# A Helical Minibinder Against a NifX-Family Protein

The target is a predicted Fe-Mo cluster-binding protein of the NifX family, from an unclassified Butyrivibrio.

Target sequence: MKYQVALASYSGENIDLHFGRCVKFLIAEITDNANWEYVDEIDTGLACNGGCDHENIEAVAEKISHCKYALSARIGPGAARILLSKGIKALEIENEIDQAIEKLMIYDRARSDRAVVENT

Starting binder, 90 residues: MTTFERQLEEGKKMLEEGRSPKELLELAFDILEIFWFVGDNLTKEKDDEAKEILKKIFKILRKSPEIPKKVLEEVEDQYENMEKKIEEKQ

Modelled complex:
């Protein structure tokens, strides 16, 4: 089982950017919720410049639409809703990338279990 | 305002408005999920606020026959983990 994650990181070590200020996302691929590796970098341009334009947010979301998750230090509810409409779950976190991904792996397993329970 | 703060405010509104047990359950899971990612960086005041809101929600959910027992056990287990993390931080 594999999925990809967009990371809003300026440093390359930490999740440290607001979603709207990120112009290039690092892309990680997670395998079996156990291992991960960097697989891409995607230039998206700014979603926000003084304010968040719906069309700009949609353009960014489309470029990372293959990702199951997007991790950033901050994201507004409007942008998070647009990402979700494209199948991308936005999560706010400020951690080193490896620690953030470890937290995400645990979350993803629990989220799948919770979805099964609610469907029964 | 952070997503966590926004969801705590929504919880207060939902409790005042008497929203359905299903809506309250979804909010409780949302608060606990966000806490998983941001909890290390929360103040004591936000920790206490989150615990107060979640305890009020659980009182309602325990009385609600439409909430499956396994789901209630799951969300309460996540809450207990939240309490443990808060205690370790203090």
């Amino acid at each position: 089982m594999k999925y990809q994650v967009a990371l809003a990181s300026y440093s390359g070590e930490n999740i440290d950017l607001h979603f709207g200020r990120c112009v290039k996302f690092l892309i990680a691929e997670i395998t079996d919720n156990a291992n991960w590796e960097y697989v891409d970098e995607i230039d998206t341009g700014l979603a926000c410049n003084g304010g968040c334009d719906h069309e700009n947010i949609e353009a960014v979301a489309e470029k990372i639409s293959h990702c199951k998750y997007a991790l950033s230090a901050r994201i507004g509810p409007g942008a998070a809703r647009i990402l979700l409409s494209k199948g991308i779950k936005a999560l706010e976190i400020e951690n080193e990338i490896d620690q953030a991904i470890e937290k995400l792996m645990i979350y993803d397993r629990a989220r799948s279990d919770r979805a099964v329970v609610e469907n029964t | 305002m952070t997503t966590f703060e926004r969801q705590l405010e929504e919880g207060k509104k939902m409790l005042e408005e008497g929203r359905s047990p299903k809506e309250l359950l979804e909010l409780a899971f949302d608060i606990l999920e966000i806490f998983w990612f941001v909890g290390d960086n929360l103040t004591k005041e936000k920790d206490d606020e989150a615990k107060e809101i979640l305890k009020k929600i659980f009182k309602i959910l325990r009385k609600s026959p439409e909430i499956p027992k396994k789901v209630l056990e799951e969300v309460e287990d996540q809450y207990e983990n939240m309490e443990k993390k808060i205690e370790e931080k203090q």

The binding effects and structures described here are predicted by computation, not measured in a laboratory.

The site joins a target helix, bearing K103, I106, Y107 and R114, to a strand bearing L91, E92 and I93. The binder lays helix 2 across both. Its helix 1 reaches target E92 and the loop residue P77, while helix 4 meets target R114 and V117. Each candidate makes one change to the incumbent, the best design so far.

## The middle of helix 2 and a site away from the interface

With E33->V, the binder is predicted to hold the target less avidly. Binder E33, on helix 2, forms a salt bridge with target K89 and rests against target Y107, to which it also hydrogen-bonds. Valine can make neither polar contact, a plausible reason why the candidate has no reliable bound arrangement.

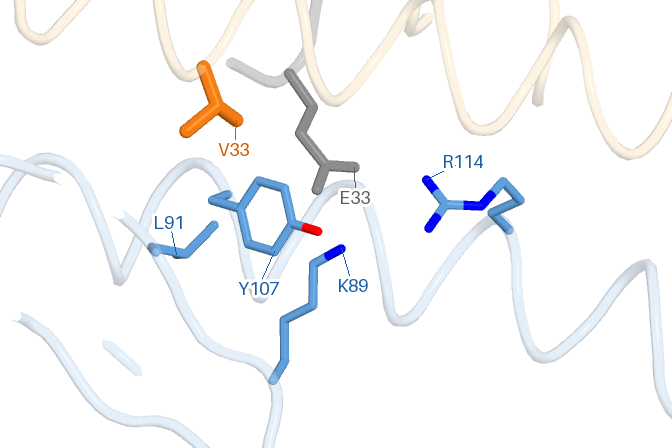
E33->V, with the old side chain in gray, the new one in orange, and target K89, L91, Y107 and R114 in blue. Dashes in these pictures mark polar contacts in a single prediction; a bond that most other predictions lack is treated as absent in the text.

For E83->S, the computed verdict is a loss. Binder E83 lies on helix 4 and makes no lasting contact with the target, yet the serine candidate cannot be placed with confidence. Contacts do not explain this; serine's lower preference for helices may contribute.

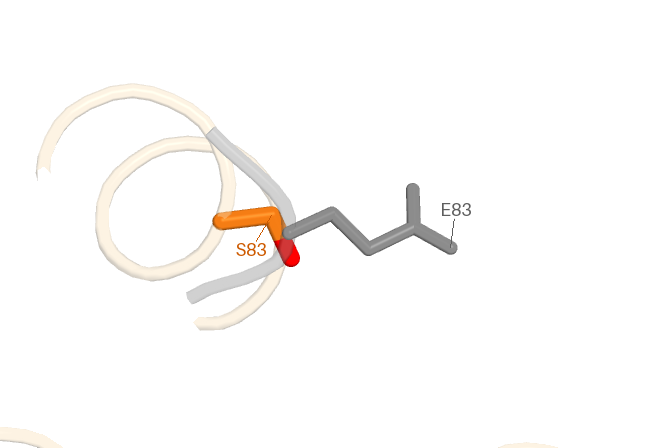
E83->S laid onto the incumbent's pose, with no target residue close enough to draw.

## Helix 1 at the P77 loop, helix 2 at Y107

The complex bearing R6->E is predicted to be looser than the incumbent's. Binder R6, on helix 1, leans against target P77. Glutamate shortens the side chain and reverses its charge, and either could account for the uncertain placement that follows.

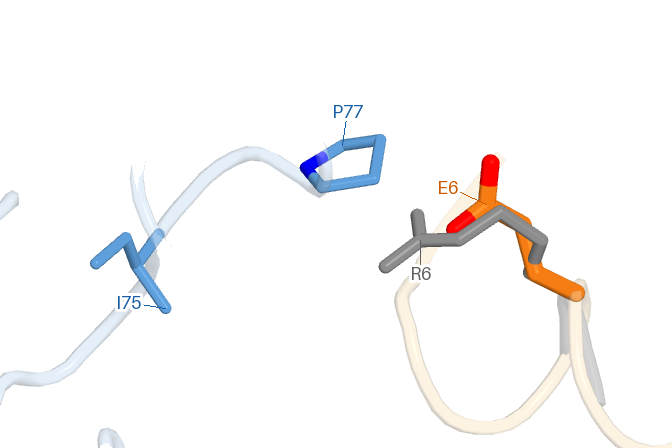
R6->E laid onto the incumbent's pose, beside target I75 and P77.

Modelled affinity for E33->W is compromised. Tryptophan could in principle stack on target Y107, but no settled binding mode emerges. Added bulk seems a poor substitute for the carboxylate that pairs with target K89.

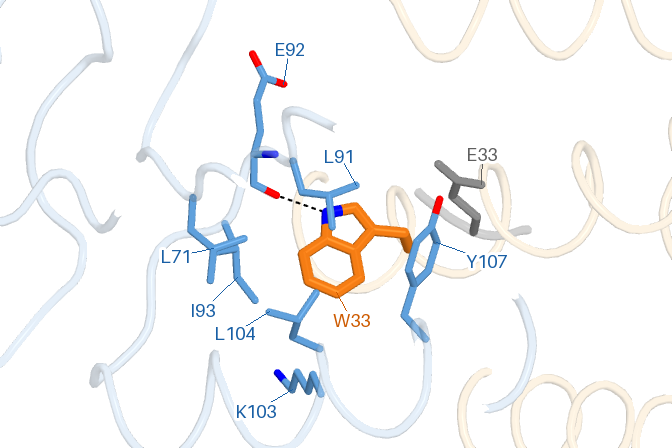
E33->W among target residues including L91, I93, K103 and Y107.

E33->D in the binder weakens predicted binding. Aspartate keeps the charge but is one methylene shorter, and this candidate also lacks a dependable fit. Together, the three replacements suggest that the contacts with target K89 and Y107 need both glutamate's charge and its reach.

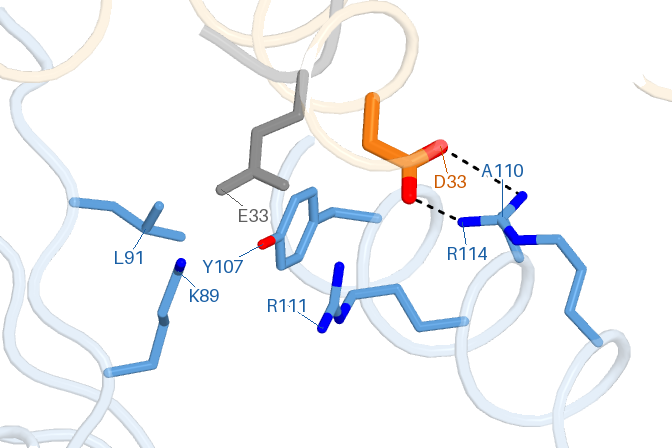
E33->D near target K89, Y107, R111 and R114.

With R6->L, the binder is expected to bind less avidly. A hydrophobic side chain is a reasonable partner for the ring of target P77, but the binder's position becomes unclear. Arginine apparently offers more than a nonpolar surface.

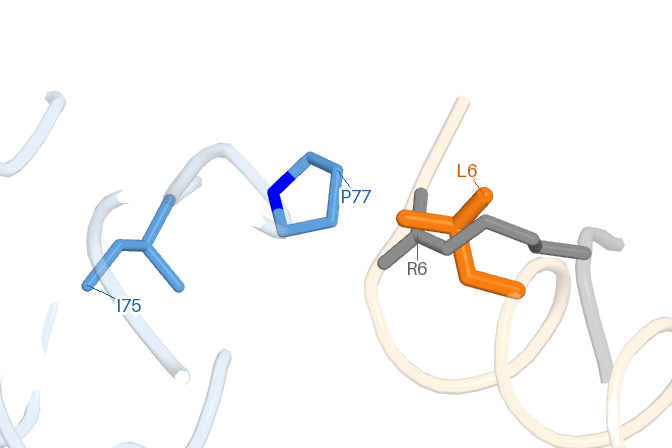
R6->L beside target I75 and P77.

The predicted verdict on R6->V is a loss. Valine is short, branched near the backbone and less suited to a helix, and no trustworthy contact replaces the one with target P77. All three substitutes give up arginine's length and positive charge, so those properties cannot be separated.

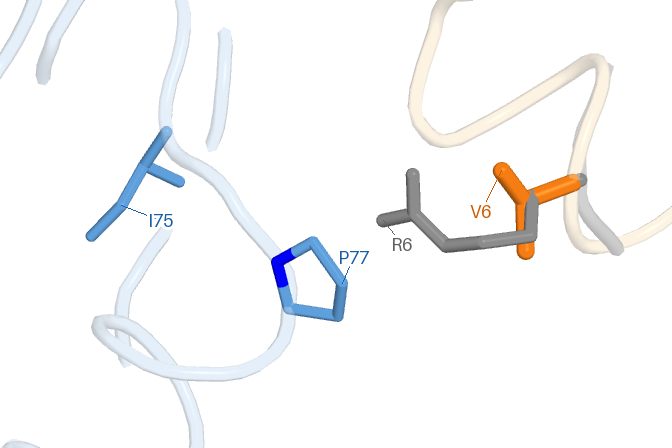
R6->V laid onto the incumbent's pose, with target I75 and P77.

## The hydrophobic patch between strand and helix

With F37->E, the modelled complex is likely looser than the incumbent's. Binder F37, on helix 2, nestles among target L91, I93, K103, L104 and Y107. The glutamate candidate finds no convincing seat, probably because burying a charge in this largely nonpolar patch is costly, even near a lysine.

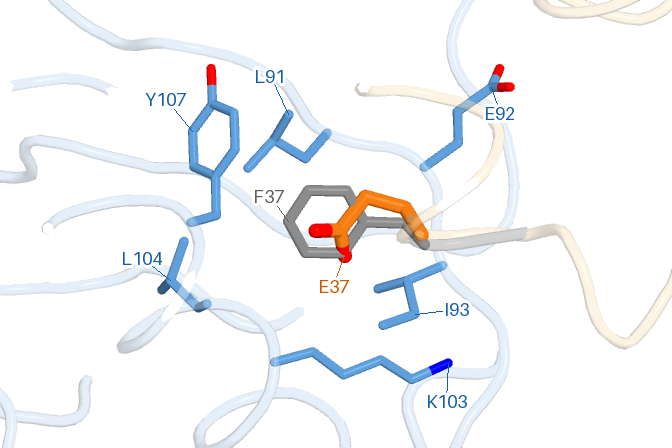
F37->E laid onto the incumbent's pose, among target L91, I93, K103, L104 and Y107.

Predicted affinity for F37->W is compromised. Tryptophan preserves aromatic character, yet the fit against the same patch is no longer well defined. Its larger ring system may exceed the available space.

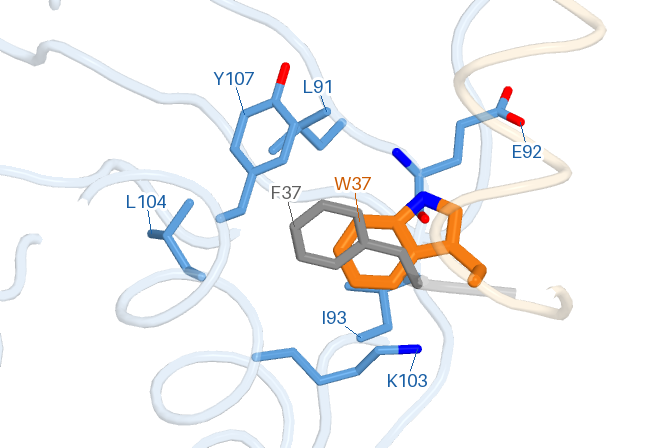
F37->W among target L91, I93, K103, L104 and Y107.

## The start of helix 1 and the target strand

T3->Y weakens computed binding to the target. Binder T3 hydrogen-bonds to target E92 through both its backbone and its side chain. Tyrosine retains a hydroxyl but holds it beyond a rigid ring, perhaps too far out for this strand, and the bound geometry is left in doubt. The starting design is still the incumbent.

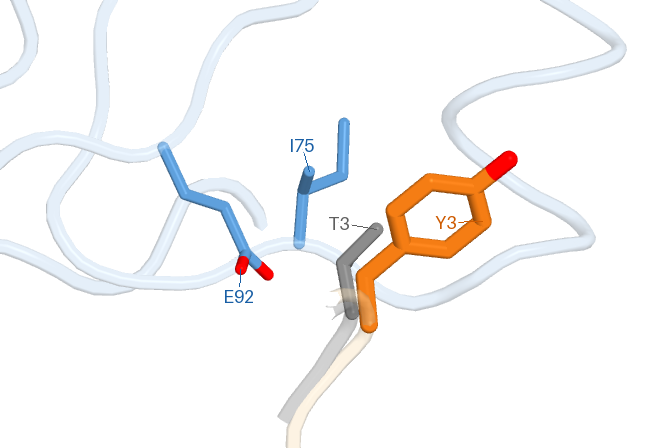
T3->Y laid onto the incumbent's pose, near target I75 and E92.

With T3->Q, the binder is predicted to bind more avidly. Q3 keeps the bond from its own backbone to target E92, lies against that residue, and hydrogen-bonds to the backbone of target A90 and E92. A flexible amide, both donor and acceptor, seems well matched to the strand.

Elsewhere, binder R6 gains a salt bridge with target E92, binder E26 gains one with target R114, and binder E33 comes against target R111. These may share in the benefit. The Q3 candidate becomes the incumbent.

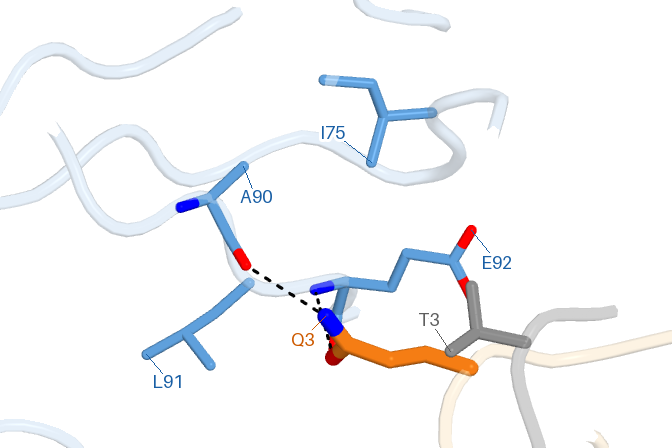
T3->Q with target I75, A90, L91 and E92.

## The nonpolar face of helix 2

For F29->I, the computed verdict is a large loss. Binder F29 lies against target R114, and with isoleucine no credible complex takes shape. A flat aromatic ring suits arginine, offering broad contact and possibly a cation–π attraction that a branched aliphatic group cannot supply. F29 stays.

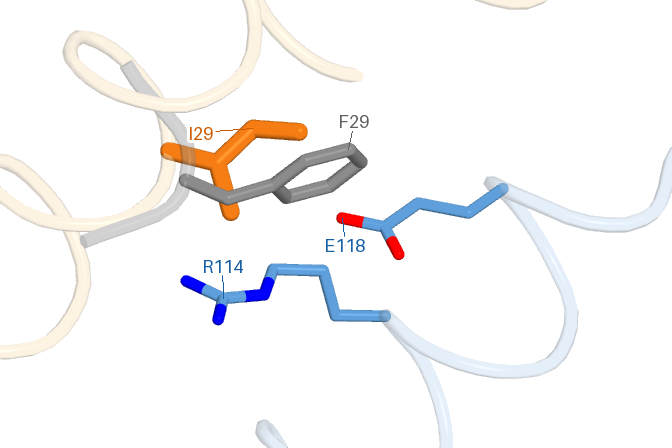
F29->I beside target R114 and E118.

The complex bearing W36->I is predicted to be far tighter than the incumbent's. In the incumbent, binder W36 contacts only target I106, whereas I36 fits against K103, I106 and Y107. The smaller side chain probably sits more snugly along the target helix. The gain comes even though binder E33 loses its contact with target R111 and binder E74 approaches the like-charged target D113. I36 is carried forward with Q3.

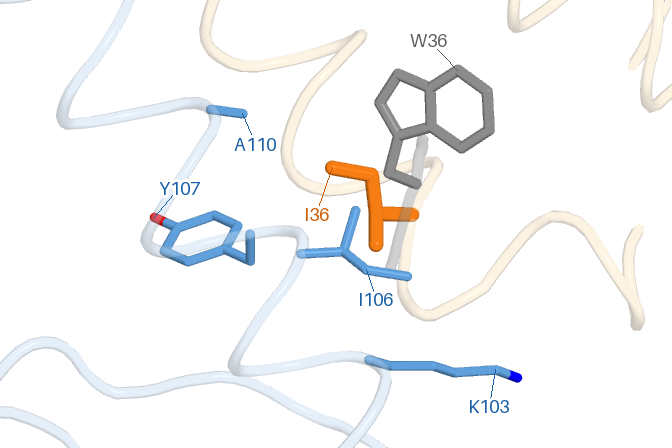
W36->I with target K103, I106, Y107 and A110.

Modelled affinity for F37->L is improved. Binder F37 now touches target L71, L91, I93, K103, L104 and Y107, and leucine keeps all but L71 and L104. Binder I36 also loses contact with target K103, while the backbone of binder M1 gains a hydrogen bond to target R74.

The reduced packing does not itself explain the gain. Given the glutamate and tryptophan results on the starting design, a reasonable inference is that the patch prefers a hydrophobic group of moderate size. L37 joins Q3 and I36 in the incumbent.

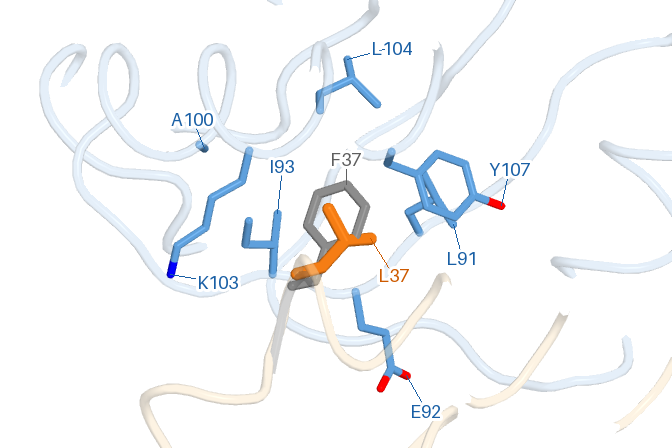
F37->L among target L91, I93, K103, L104 and Y107.

## The polar flanks of helix 2

E26->D leaves predicted binding about as it is. Binder D26 keeps the salt bridge with target R114 and remains near the like-charged target E118. A backbone hydrogen bond to R114 disappears, while binder E33 regains contact with target R111. Side-chain length appears to matter less here than at position 33, and the incumbent keeps E26.

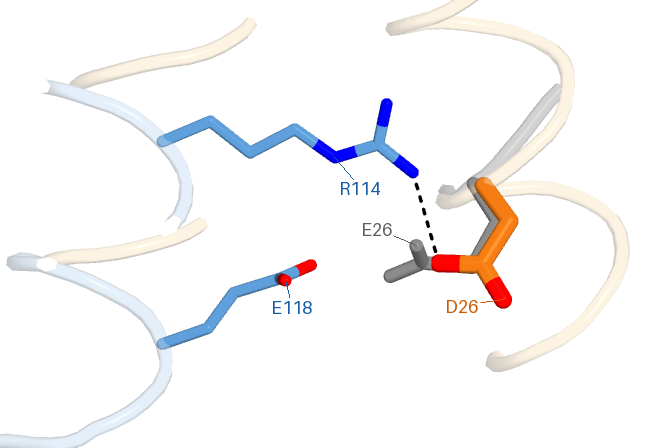
E26->D near target R114 and E118.

With N41->Q, the binder is expected to bind much as before. Binder N41 only grazes target E94, whereas the longer glutamine hydrogen-bonds to its backbone. Binder E33 also meets target R111, and the backbone of binder L37 bonds to target K103. These additions bring no clear benefit, perhaps because the new hydrogen bonds merely replace bonds to water. N41 stays.

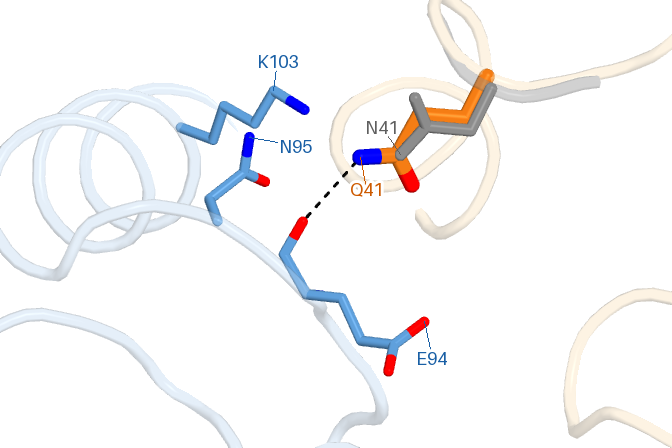
N41->Q near target E94, N95 and K103.

## The assembled interface

The best design combines T3->Q, W36->I and F37->L. It has a confidently modelled interface and is predicted to bind far better than the start.

Final sequence: MTQFERQLEEGKKMLEEGRSPKELLELAFDILEIFILVGDNLTKEKDDEAKEILKKIFKILRKSPEIPKKVLEEVEDQYENMEKKIEEKQ

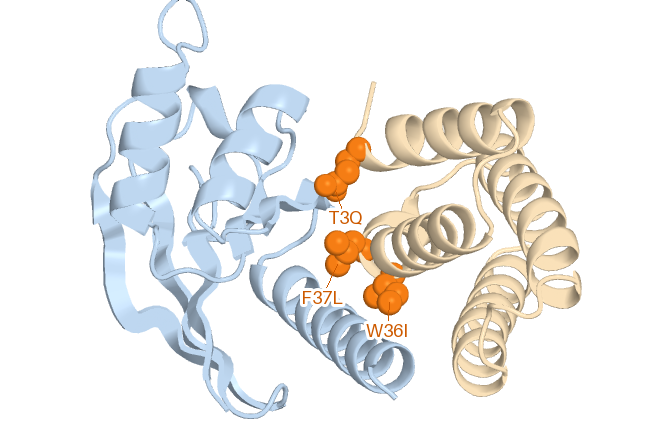
The final complex, with the target in pale blue, the binder in pale orange, and the changed side chains Q3, I36 and L37 as orange spheres.

The predictions favor medium-sized aliphatic side chains at the center of the interface: binder I36 against target I106 and Y107, and binder L37 against target L91, I93, K103 and Y107. On helix 1, they favor glutamine at position 3 to bond with the target strand, and arginine at position 6, which in the final model touches target P77 and bonds to the backbone of target I75.

Around target R114, they favor an aromatic ring at binder position 29 with acidic neighbors. Position 26 accepts either acid, but position 33 prefers glutamate, whose final salt bridges are to target R111 and R114. Binder D30 and D40 pair with target R114 and K103 respectively, and binder V71 and E74 cover target V117, although these positions are untested.

The predictions disfavor tryptophan at 36 or 37, an acid at 37, tyrosine at 3, and the tested replacements of R6, F29 and E33. The result at E83 suggests caution even away from the contact surface.